User: What is the target?

Expert: It is a DUF2622 domain-containing protein from Enterobacterales, possibly just one domain of it.

Target sequence: MNMPTYLARVELYNAEPEDYEGLHKYMLSLGFRRTIPHGDGSYNQLPDGTYVSEKGGDIYQIRSQISDYADRLSRYRASVFVCEFSQCAWYLYPAKTR

User: Where does the binder sit? It is a nanobody, starting from this sequence: EVQLVESGGGLVQPGGSLRLSCAASGVVSSDDAMGWFRQAPGKGREFVATHVWLDGKVRTNYADSVKGRFTISRDNAGNSVYLQMNSLRAEDTAVYYCLFIPFRSSVTDPEYDYWGQGTQVTVSS

Backbone model:
């Protein structure tokens, strides 16, 4: 597997739970999920506001798209960080799946 | 409680087409998201496509490797999602998994992502 992997961290300011739900749906529509796969095929839960995607693309465009949506949910401009990575290491609790 | 059953996989020649189906059993809502991932032997599970209802619109997203060849759709009741796969290539060979992500807590437990058992797609001459 040689495809790049992307991480996005988004923080909304003075947002309500419903705004975060909307953010999660929007991020999912871009291919960003709140869980990360373990090598055994199971998934683990990323920290709040953290998303990963295997979608290839221009990280500058991705960041801009996320900001355009997140800024509408946040009292003042949302903090958005996007990076591409080839390796990661973590200690995370199992995601709830069925 | 949601259970997912994928179907429609099989053996097909390069350039051929297949249509995958995923039926969700249980109480589902159009607000819940559905999608497809795939896993080739010895590789991690890879995003393929998602179908999301957000802000009064259907939003679809595709992995770059399948864009223009694959189309995700969902029936009006929201119980089934489909993946139309055209112009298939050897690198599309994988087990395809249906994914269900709840966004309406009154319908199912929103803390859970739901995966099907997968359907094998093999593209070979």
């Amino acid at each position: 597997m040689n495809m790049p992997t992307y991480l996005a961290r988004v923080e909304l300011y003075n947002a309500e739970p419903e705004d975060y739900e909307g953010l999660h749906k929007y991020m999912l529509s871009l291919g960003f999920r709140r869980t990360i796969p373990h090598g055994d095929g199971s998934y683990n839960q990323l920290p709040d506001g953290t998303y990963v995607s295997e979608k290839g693309g221009d990280i500058y465009q991705i960041r801009s798209q996320i900001s355009d949506y997140a800024d509408r949910l946040s009292r003042y401009r949302a903090s958005v960080f996007v990076c591409e990575f080839s390796q990661c290491a973590w200690y995370l609790y199992p995601a709830k799946t069925r | 409680e949601v259970q997912l059953v994928e179907s429609g996989g099989g053996l097909v020649q390069p350039g051929g087409s297949l249509r995958l189906s995923c039926a969700a059993s249980g109480v589902v809502s159009s607000d819940d998201a559905m999608g497809w991932f795939r896993q080739a032997p010895g590789k991690g599970r890879e995003f393929v496509a998602t179908h999301v209802w957000l802000d009064g619109k259907v939003r679809t997203n595709y992995a770059d490797s399948v864009k223009g060849r694959f189309t995700i759709s969902r029936d009006n009741a929201g119980n089934s999602v489909y993946l139309q796969m055209n112009s298939l290539r050897a690198e599309d060979t994988a087990v395809y998994y249906c994914l269900f992500i709840p966004f309406r807590s009154s319908v199912t437990d929103p803390e859970y992502d739901y995966w099907g058992q997968g359907t094998q797609v093999t593209v070979s001459s």

Expert: Its CDR2 and CDR3 loops meet the target's helix around Lys25, Leu28 and Ser29, while CDR3 and the framework reach the target's Arg33 and tail, Lys96 to Arg98. Numbering is sequential along each chain, not an antibody scheme. All structures and binding outcomes here are predictions from modeled complexes, not measurements.

User: Taking the starting nanobody as the template, what does mutating its phenylalanine 103 to glutamate do?

Expert: The design is far less likely to bind, by the model. Phe103 in CDR3 rests against the target's Glu21, His24, Lys25 and Leu28, and with glutamate no reliable pose emerges. This template may depend on the ring's broad contact.

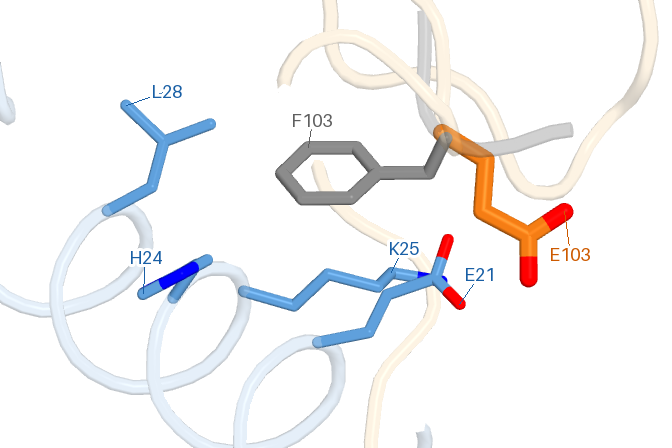
Phenylalanine 103 to glutamate, overlaid on the template's pose, with the old side chain gray, the new orange, and target Glu21, His24, Lys25 and Leu28 blue. Here and below, any dashes link polar atoms that lie close in one sampled model; the discussion ignores those that don't recur across predictions.

User: And aspartate 113 to phenylalanine?

Expert: The calculation strongly disfavors it. Asp113 in CDR3 forms a salt bridge with the target's Arg33 and backbone hydrogen bonds with its Lys96 and Arg98. Phenylalanine cannot make that bridge, which may be why this design finds no convincing placement.

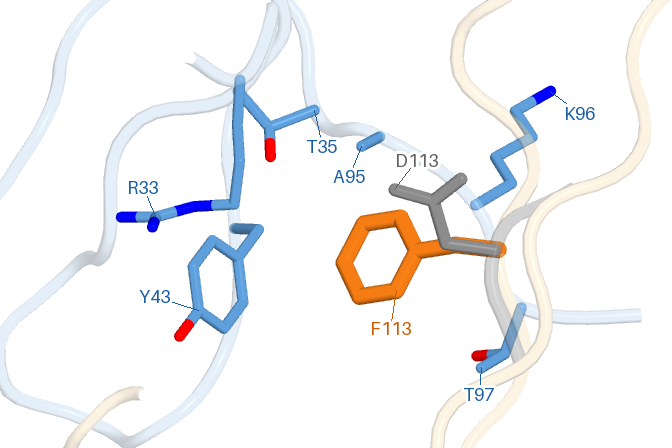
Aspartate 113 to phenylalanine, near target Arg33, Tyr43 and Lys96.

User: What about leucine 99 to methionine?

Expert: It is predicted to be highly deleterious. Leu99 in CDR3 only grazes the target's Arg33, yet the variant has no dependable pose. So small a contact does not explain the loss.

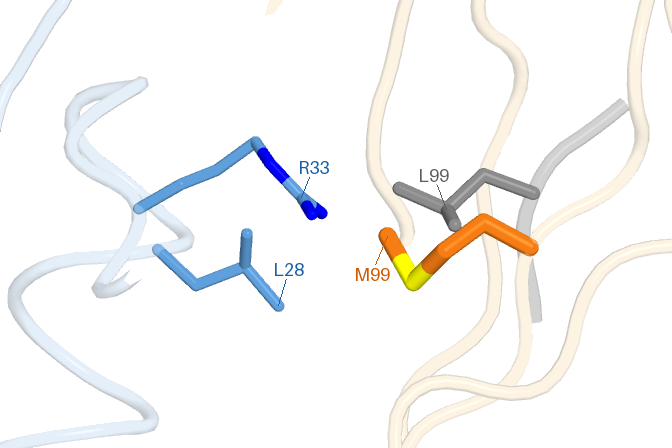
Leucine 99 to methionine, with target Leu28 and Arg33.

User: How does phenylalanine 103 to glutamine fare?

Expert: Binding becomes much less likely, by the model, and the pose is uncertain. Glutamine is uncharged, so this template's difficulty probably lies in losing the ring against the target helix, more than in gaining a charge.

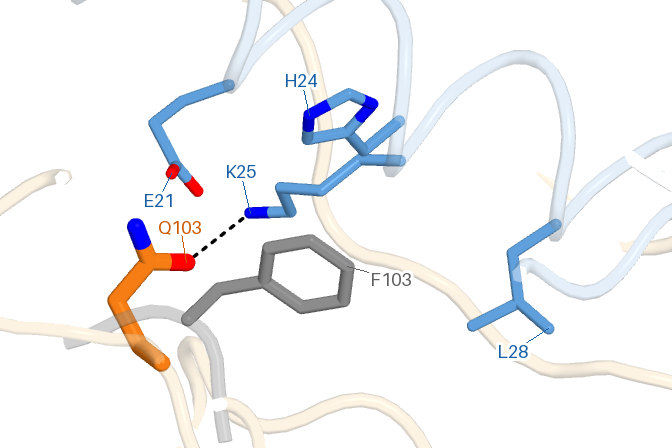
Phenylalanine 103 to glutamine, with target Glu21, His24, Lys25 and Leu28.

User: Tyrosine 114 to glutamate?

Expert: This mutation is heavily disfavored by the calculation. Tyr114 in CDR3 lies against the target's Arg98. Glutamate could in principle pair with arginine, but no trustworthy complex results, suggesting that the aromatic surface matters more than a complementary charge.

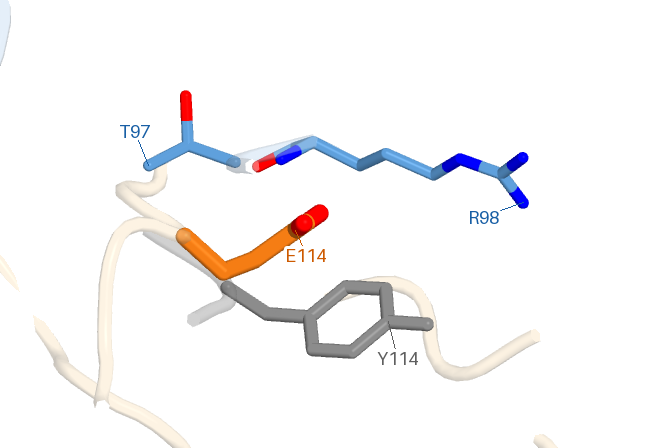
Tyrosine 114 to glutamate, overlaid on the template's pose, with target Thr97 and Arg98.

User: What happens with aspartate 31 to glutamine?

Expert: The predicted effect is severely deleterious. Asp31 in CDR1 hydrogen-bonds through its backbone to the target's Lys25, and the variant cannot be placed reliably. Glutamine has the same backbone, so lost attraction to the lysine is one possible cause. The template remains the starting nanobody.

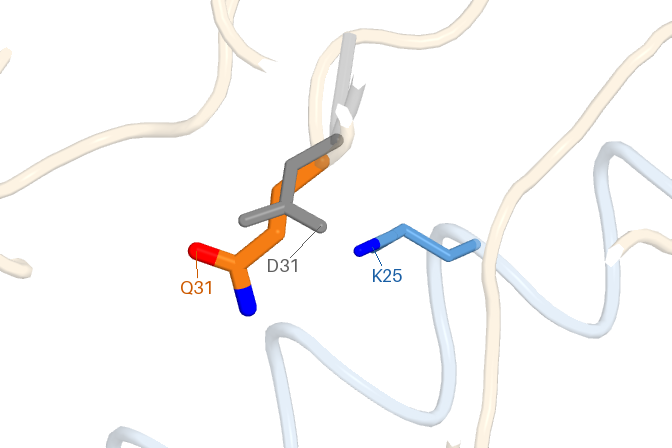
Aspartate 31 to glutamine, beside target Lys25.

User: Suppose CDR3 takes isoleucine 101 to valine, proline 110 to aspartate, tyrosine 112 to isoleucine and aspartate 113 to phenylalanine together.

Expert: That design is more likely to bind, by the model, and becomes the template. Val101 keeps the contact with the target's Leu28. Where proline had no steady partner, Asp110 touches the target's Gln45 and pairs with its Lys96. Ile112 only brushes that lysine, giving up tyrosine's wider contact with the tail. Phe113 trades the Arg33 bridge for packing against the target's Thr35, Tyr43, Ala95 and Thr97, surfaces that can accommodate a ring.

Elsewhere, the binder's Thr50 gains a hydrogen bond to the target's Ser29 backbone, and its Asn61 loses one to target Lys55. No single mutation can take the credit, and since Phe113 alone is disfavored, it apparently needs help from the others.

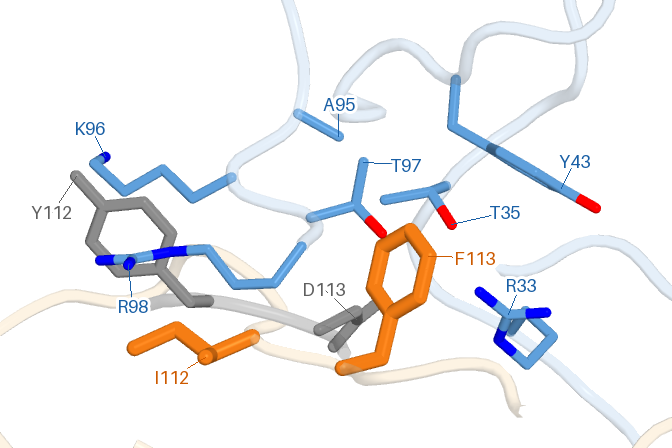
Aspartate 113 to phenylalanine and tyrosine 112 to isoleucine, with target Arg33, Thr35, Tyr43 and Ala95 to Arg98.

User: On that template, what does leucine 54 to isoleucine do?

Expert: It is strongly disfavored by the calculation. Leu54 in CDR2 nestles against the target's Gly22, Lys25, Tyr26 and Tyr69, and isoleucine keeps all but Gly22. Branching nearer the backbone may fit less well, though the contact change is modest for such a drop.

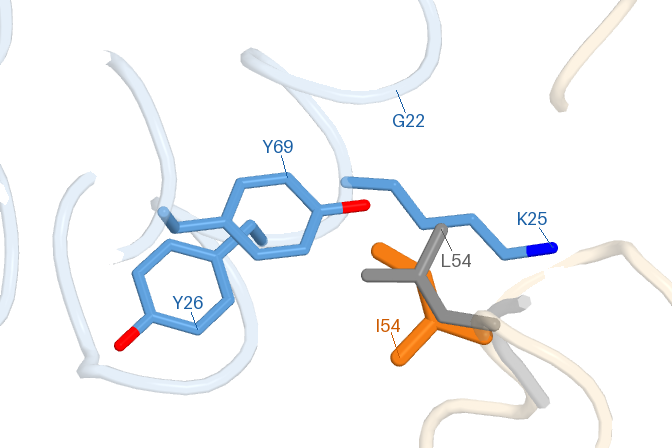
Leucine 54 to isoleucine, with target Gly22, Lys25, Tyr26 and Tyr69.

User: And phenylalanine 103 to proline?

Expert: Proline makes the design far less likely to bind, by the model. The ring's contacts with the target helix vanish, and the binder's Glu111 loses its salt bridge to target Arg33 and hydrogen bonds to target Thr35. Proline's constrained backbone may distort CDR3.

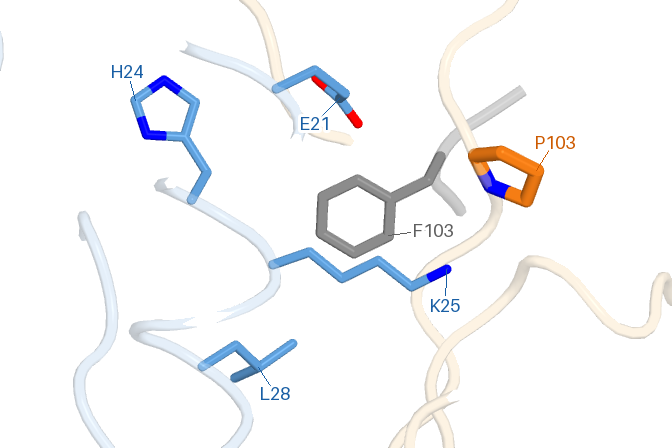
Phenylalanine 103 to proline, with target Glu21, His24, Lys25 and Leu28.

User: How about tyrosine 114 to leucine?

Expert: This is predicted to be deleterious. Leucine still touches the target's Arg98, but may cover it less well than a flat ring. Farther away, the binder's Asp31 gains a salt bridge to target Lys25, while its Thr50 loses the hydrogen bond to target Ser29 and its Lys67 comes near the like-charged target Lys55.

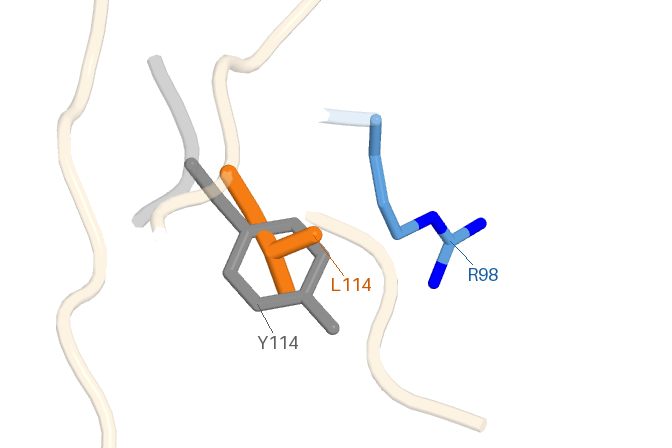
Tyrosine 114 to leucine, beside target Arg98.

User: Valine 107 to glycine?

Expert: The calculation favors it, and it joins the template. Neither residue at this CDR3 position makes steady target contact, but the binder's framework Phe47 gains a backbone hydrogen bond with the target's Glu54. Glycine's flexibility may let the nanobody settle differently, although the contacts do not show how.

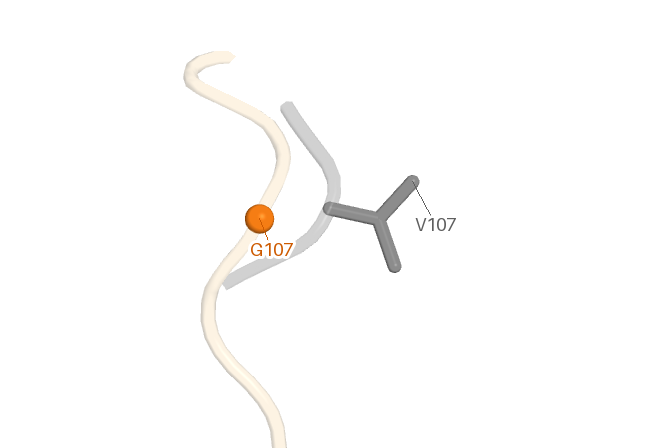
Valine 107 to glycine, with no target residue close enough to draw.

User: What if threonine 50 to valine, phenylalanine 103 to threonine, aspartate 110 to glutamine and glutamate 111 to tyrosine are combined?

Expert: Together they are predicted to be very deleterious, with no credible pose. Valine lacks the hydroxyl that Thr50 in CDR2 offers the target's Ser29. The set also removes the Phe103 ring, changes the residue touching target Gln45, and takes away Glu111's salt bridge to target Arg33 and side-chain hydrogen bonds around target Arg34 and Thr35. The blame cannot be divided among them.

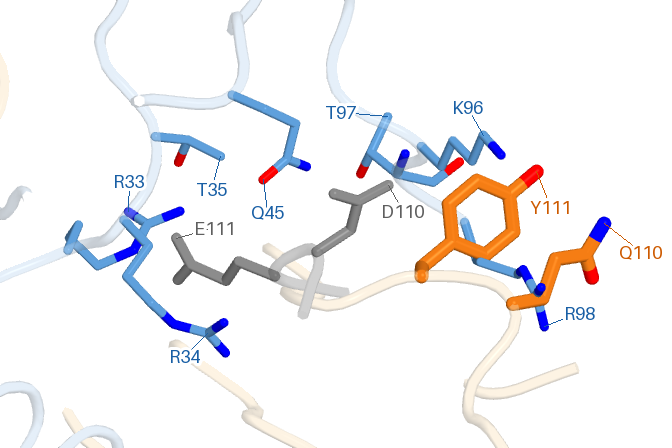
Glutamate 111 to tyrosine and aspartate 110 to glutamine, overlaid on the template's pose, near target Arg33, Thr35 and Gln45.

User: And in CDR2, threonine 50 to leucine, with valine 52, tryptophan 53 and leucine 54 each to glutamate?

Expert: The design is much less likely to bind, by the model, and its placement is unresolved. The original residues pack and hydrogen-bond against the target's Lys25 and Ser29, with Leu54 also reaching its Tyr26 and Tyr69. Clustered negative charges may be costly to bury there, even beside a lysine, but no mutation is isolated.

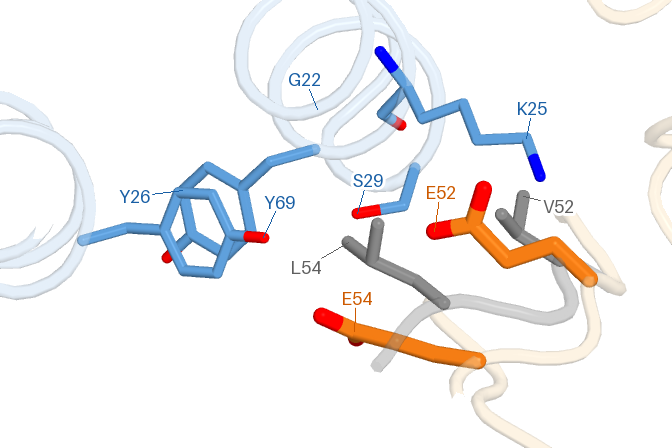
Leucine 54 and valine 52 to glutamate, overlaid on the template's pose, near target Lys25, Tyr26, Ser29 and Tyr69.

User: What does phenylalanine 103 to glutamate do in the current template?

Expert: Here it is predicted to be beneficial, and it is carried forward. Glu103 gives up the ring's broad packing but forms a salt bridge with the target's Lys25, despite lying near its like-charged Glu21. The binder's Ser105 gains hydrogen bonds to target Arg34 and its Ser106 meets target Glu21, while its Asp31 and Val52 let go of the lysine. The same mutation is strongly disfavored in the starting nanobody, so the intervening CDR3 changes probably position the loop to use the charge.

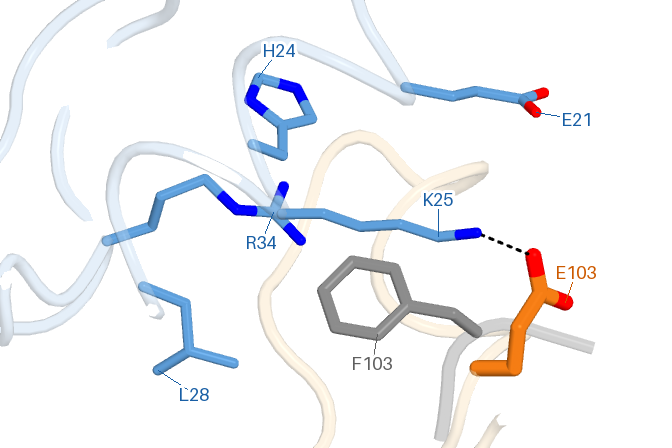
Phenylalanine 103 to glutamate, with target Glu21, His24, Lys25, Leu28 and Arg34.

User: Glutamate 111 to lysine?

Expert: The calculation disfavors it sharply, giving no reliable pose. Glu111 bridges to the target's Arg33 and hydrogen-bonds with its Arg34, Thr35 and Gln45. Lysine puts a positive charge beside the arginines, plausibly turning attraction into repulsion.

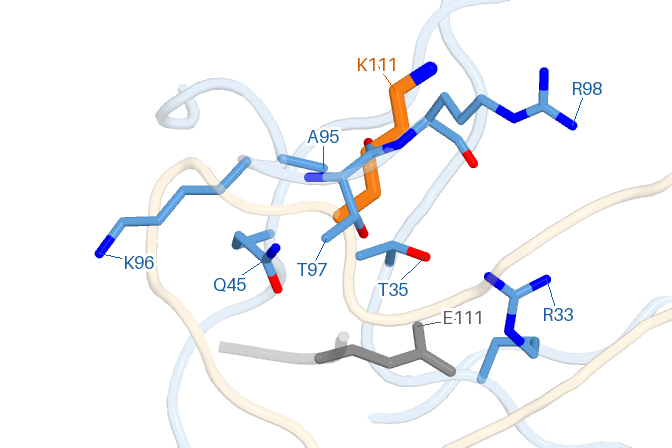
Glutamate 111 to lysine, overlaid on the template's pose, near target Arg33, Thr35 and Gln45.

User: What about leucine 54 to isoleucine, leucine 99 to phenylalanine, serine 106 to tyrosine and aspartate 110 to tyrosine?

Expert: This combination is less likely to bind, by the model. Ile54 keeps leucine's partners, and Phe99 touches the target's Leu28 instead of its Arg33. Tyr106 adds the target's His24 and Leu28 to serine's contacts, and Tyr110 reaches its Lys96 as well as Gln45. However, the binder's Asp109 loses a hydrogen bond to target Arg34, and its Glu111 and Phe113 each lose a contact with target Thr35. The added bulk may displace CDR3, though Ile54, disfavored alone earlier, could contribute.

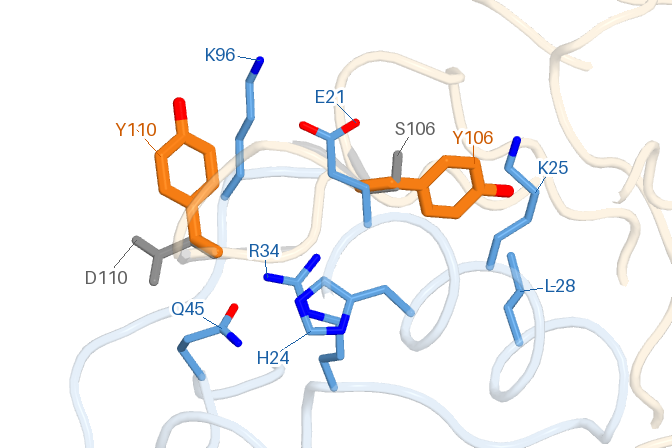
Serine 106 and aspartate 110 to tyrosine, near target Glu21, His24, Lys25, Leu28, Gln45 and Lys96.

User: Which design is best overall?

Expert: It is the template carrying Val101, Glu103, Gly107, Asp110, Ile112 and Phe113. By the model, it is far more likely to bind than the starting nanobody, and its predicted interface is confident.

Final sequence: EVQLVESGGGLVQPGGSLRLSCAASGVVSSDDAMGWFRQAPGKGREFVATHVWLDGKVRTNYADSVKGRFTISRDNAGNSVYLQMNSLRAEDTAVYYCLFVPERSSGTDDEIFYWGQGTQVTVSS

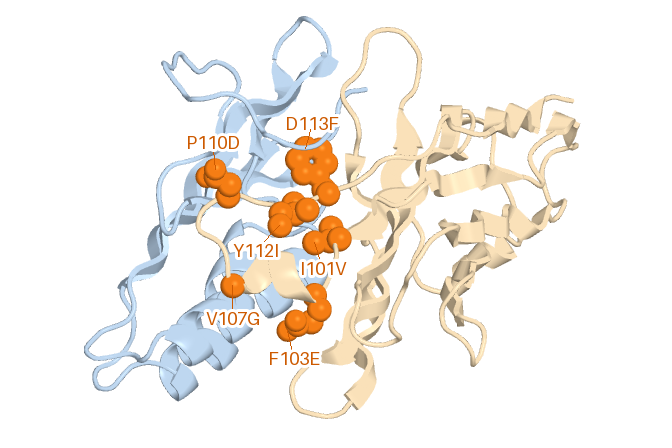
The whole final complex, with the target pale blue, the binder pale orange and side chains differing from the start as orange spheres.

User: So what does this target want from a binder?

Expert: The predictions favor acidic side chains facing its basic ones: binder Glu111 at target Arg33 and, in the remodeled CDR3, Glu103 at target Lys25. They favor leucine at binder position 54 against the target's Tyr26 and Tyr69, with polar Thr50 and Asn61 hydrogen-bonding to its Ser29. Within CDR3, they favor a flexible Gly107, an aromatic Tyr114, and Phe113 against target Tyr43 when Val101, Asp110 and Ile112 accompany it.

They disfavor a positive charge at binder position 111, proline at 103, isoleucine at 54, and the combinations that crowd CDR2 with glutamates or CDR3 with extra rings. At positions 103 and 113, the favored side chain depends on the rest of the loop.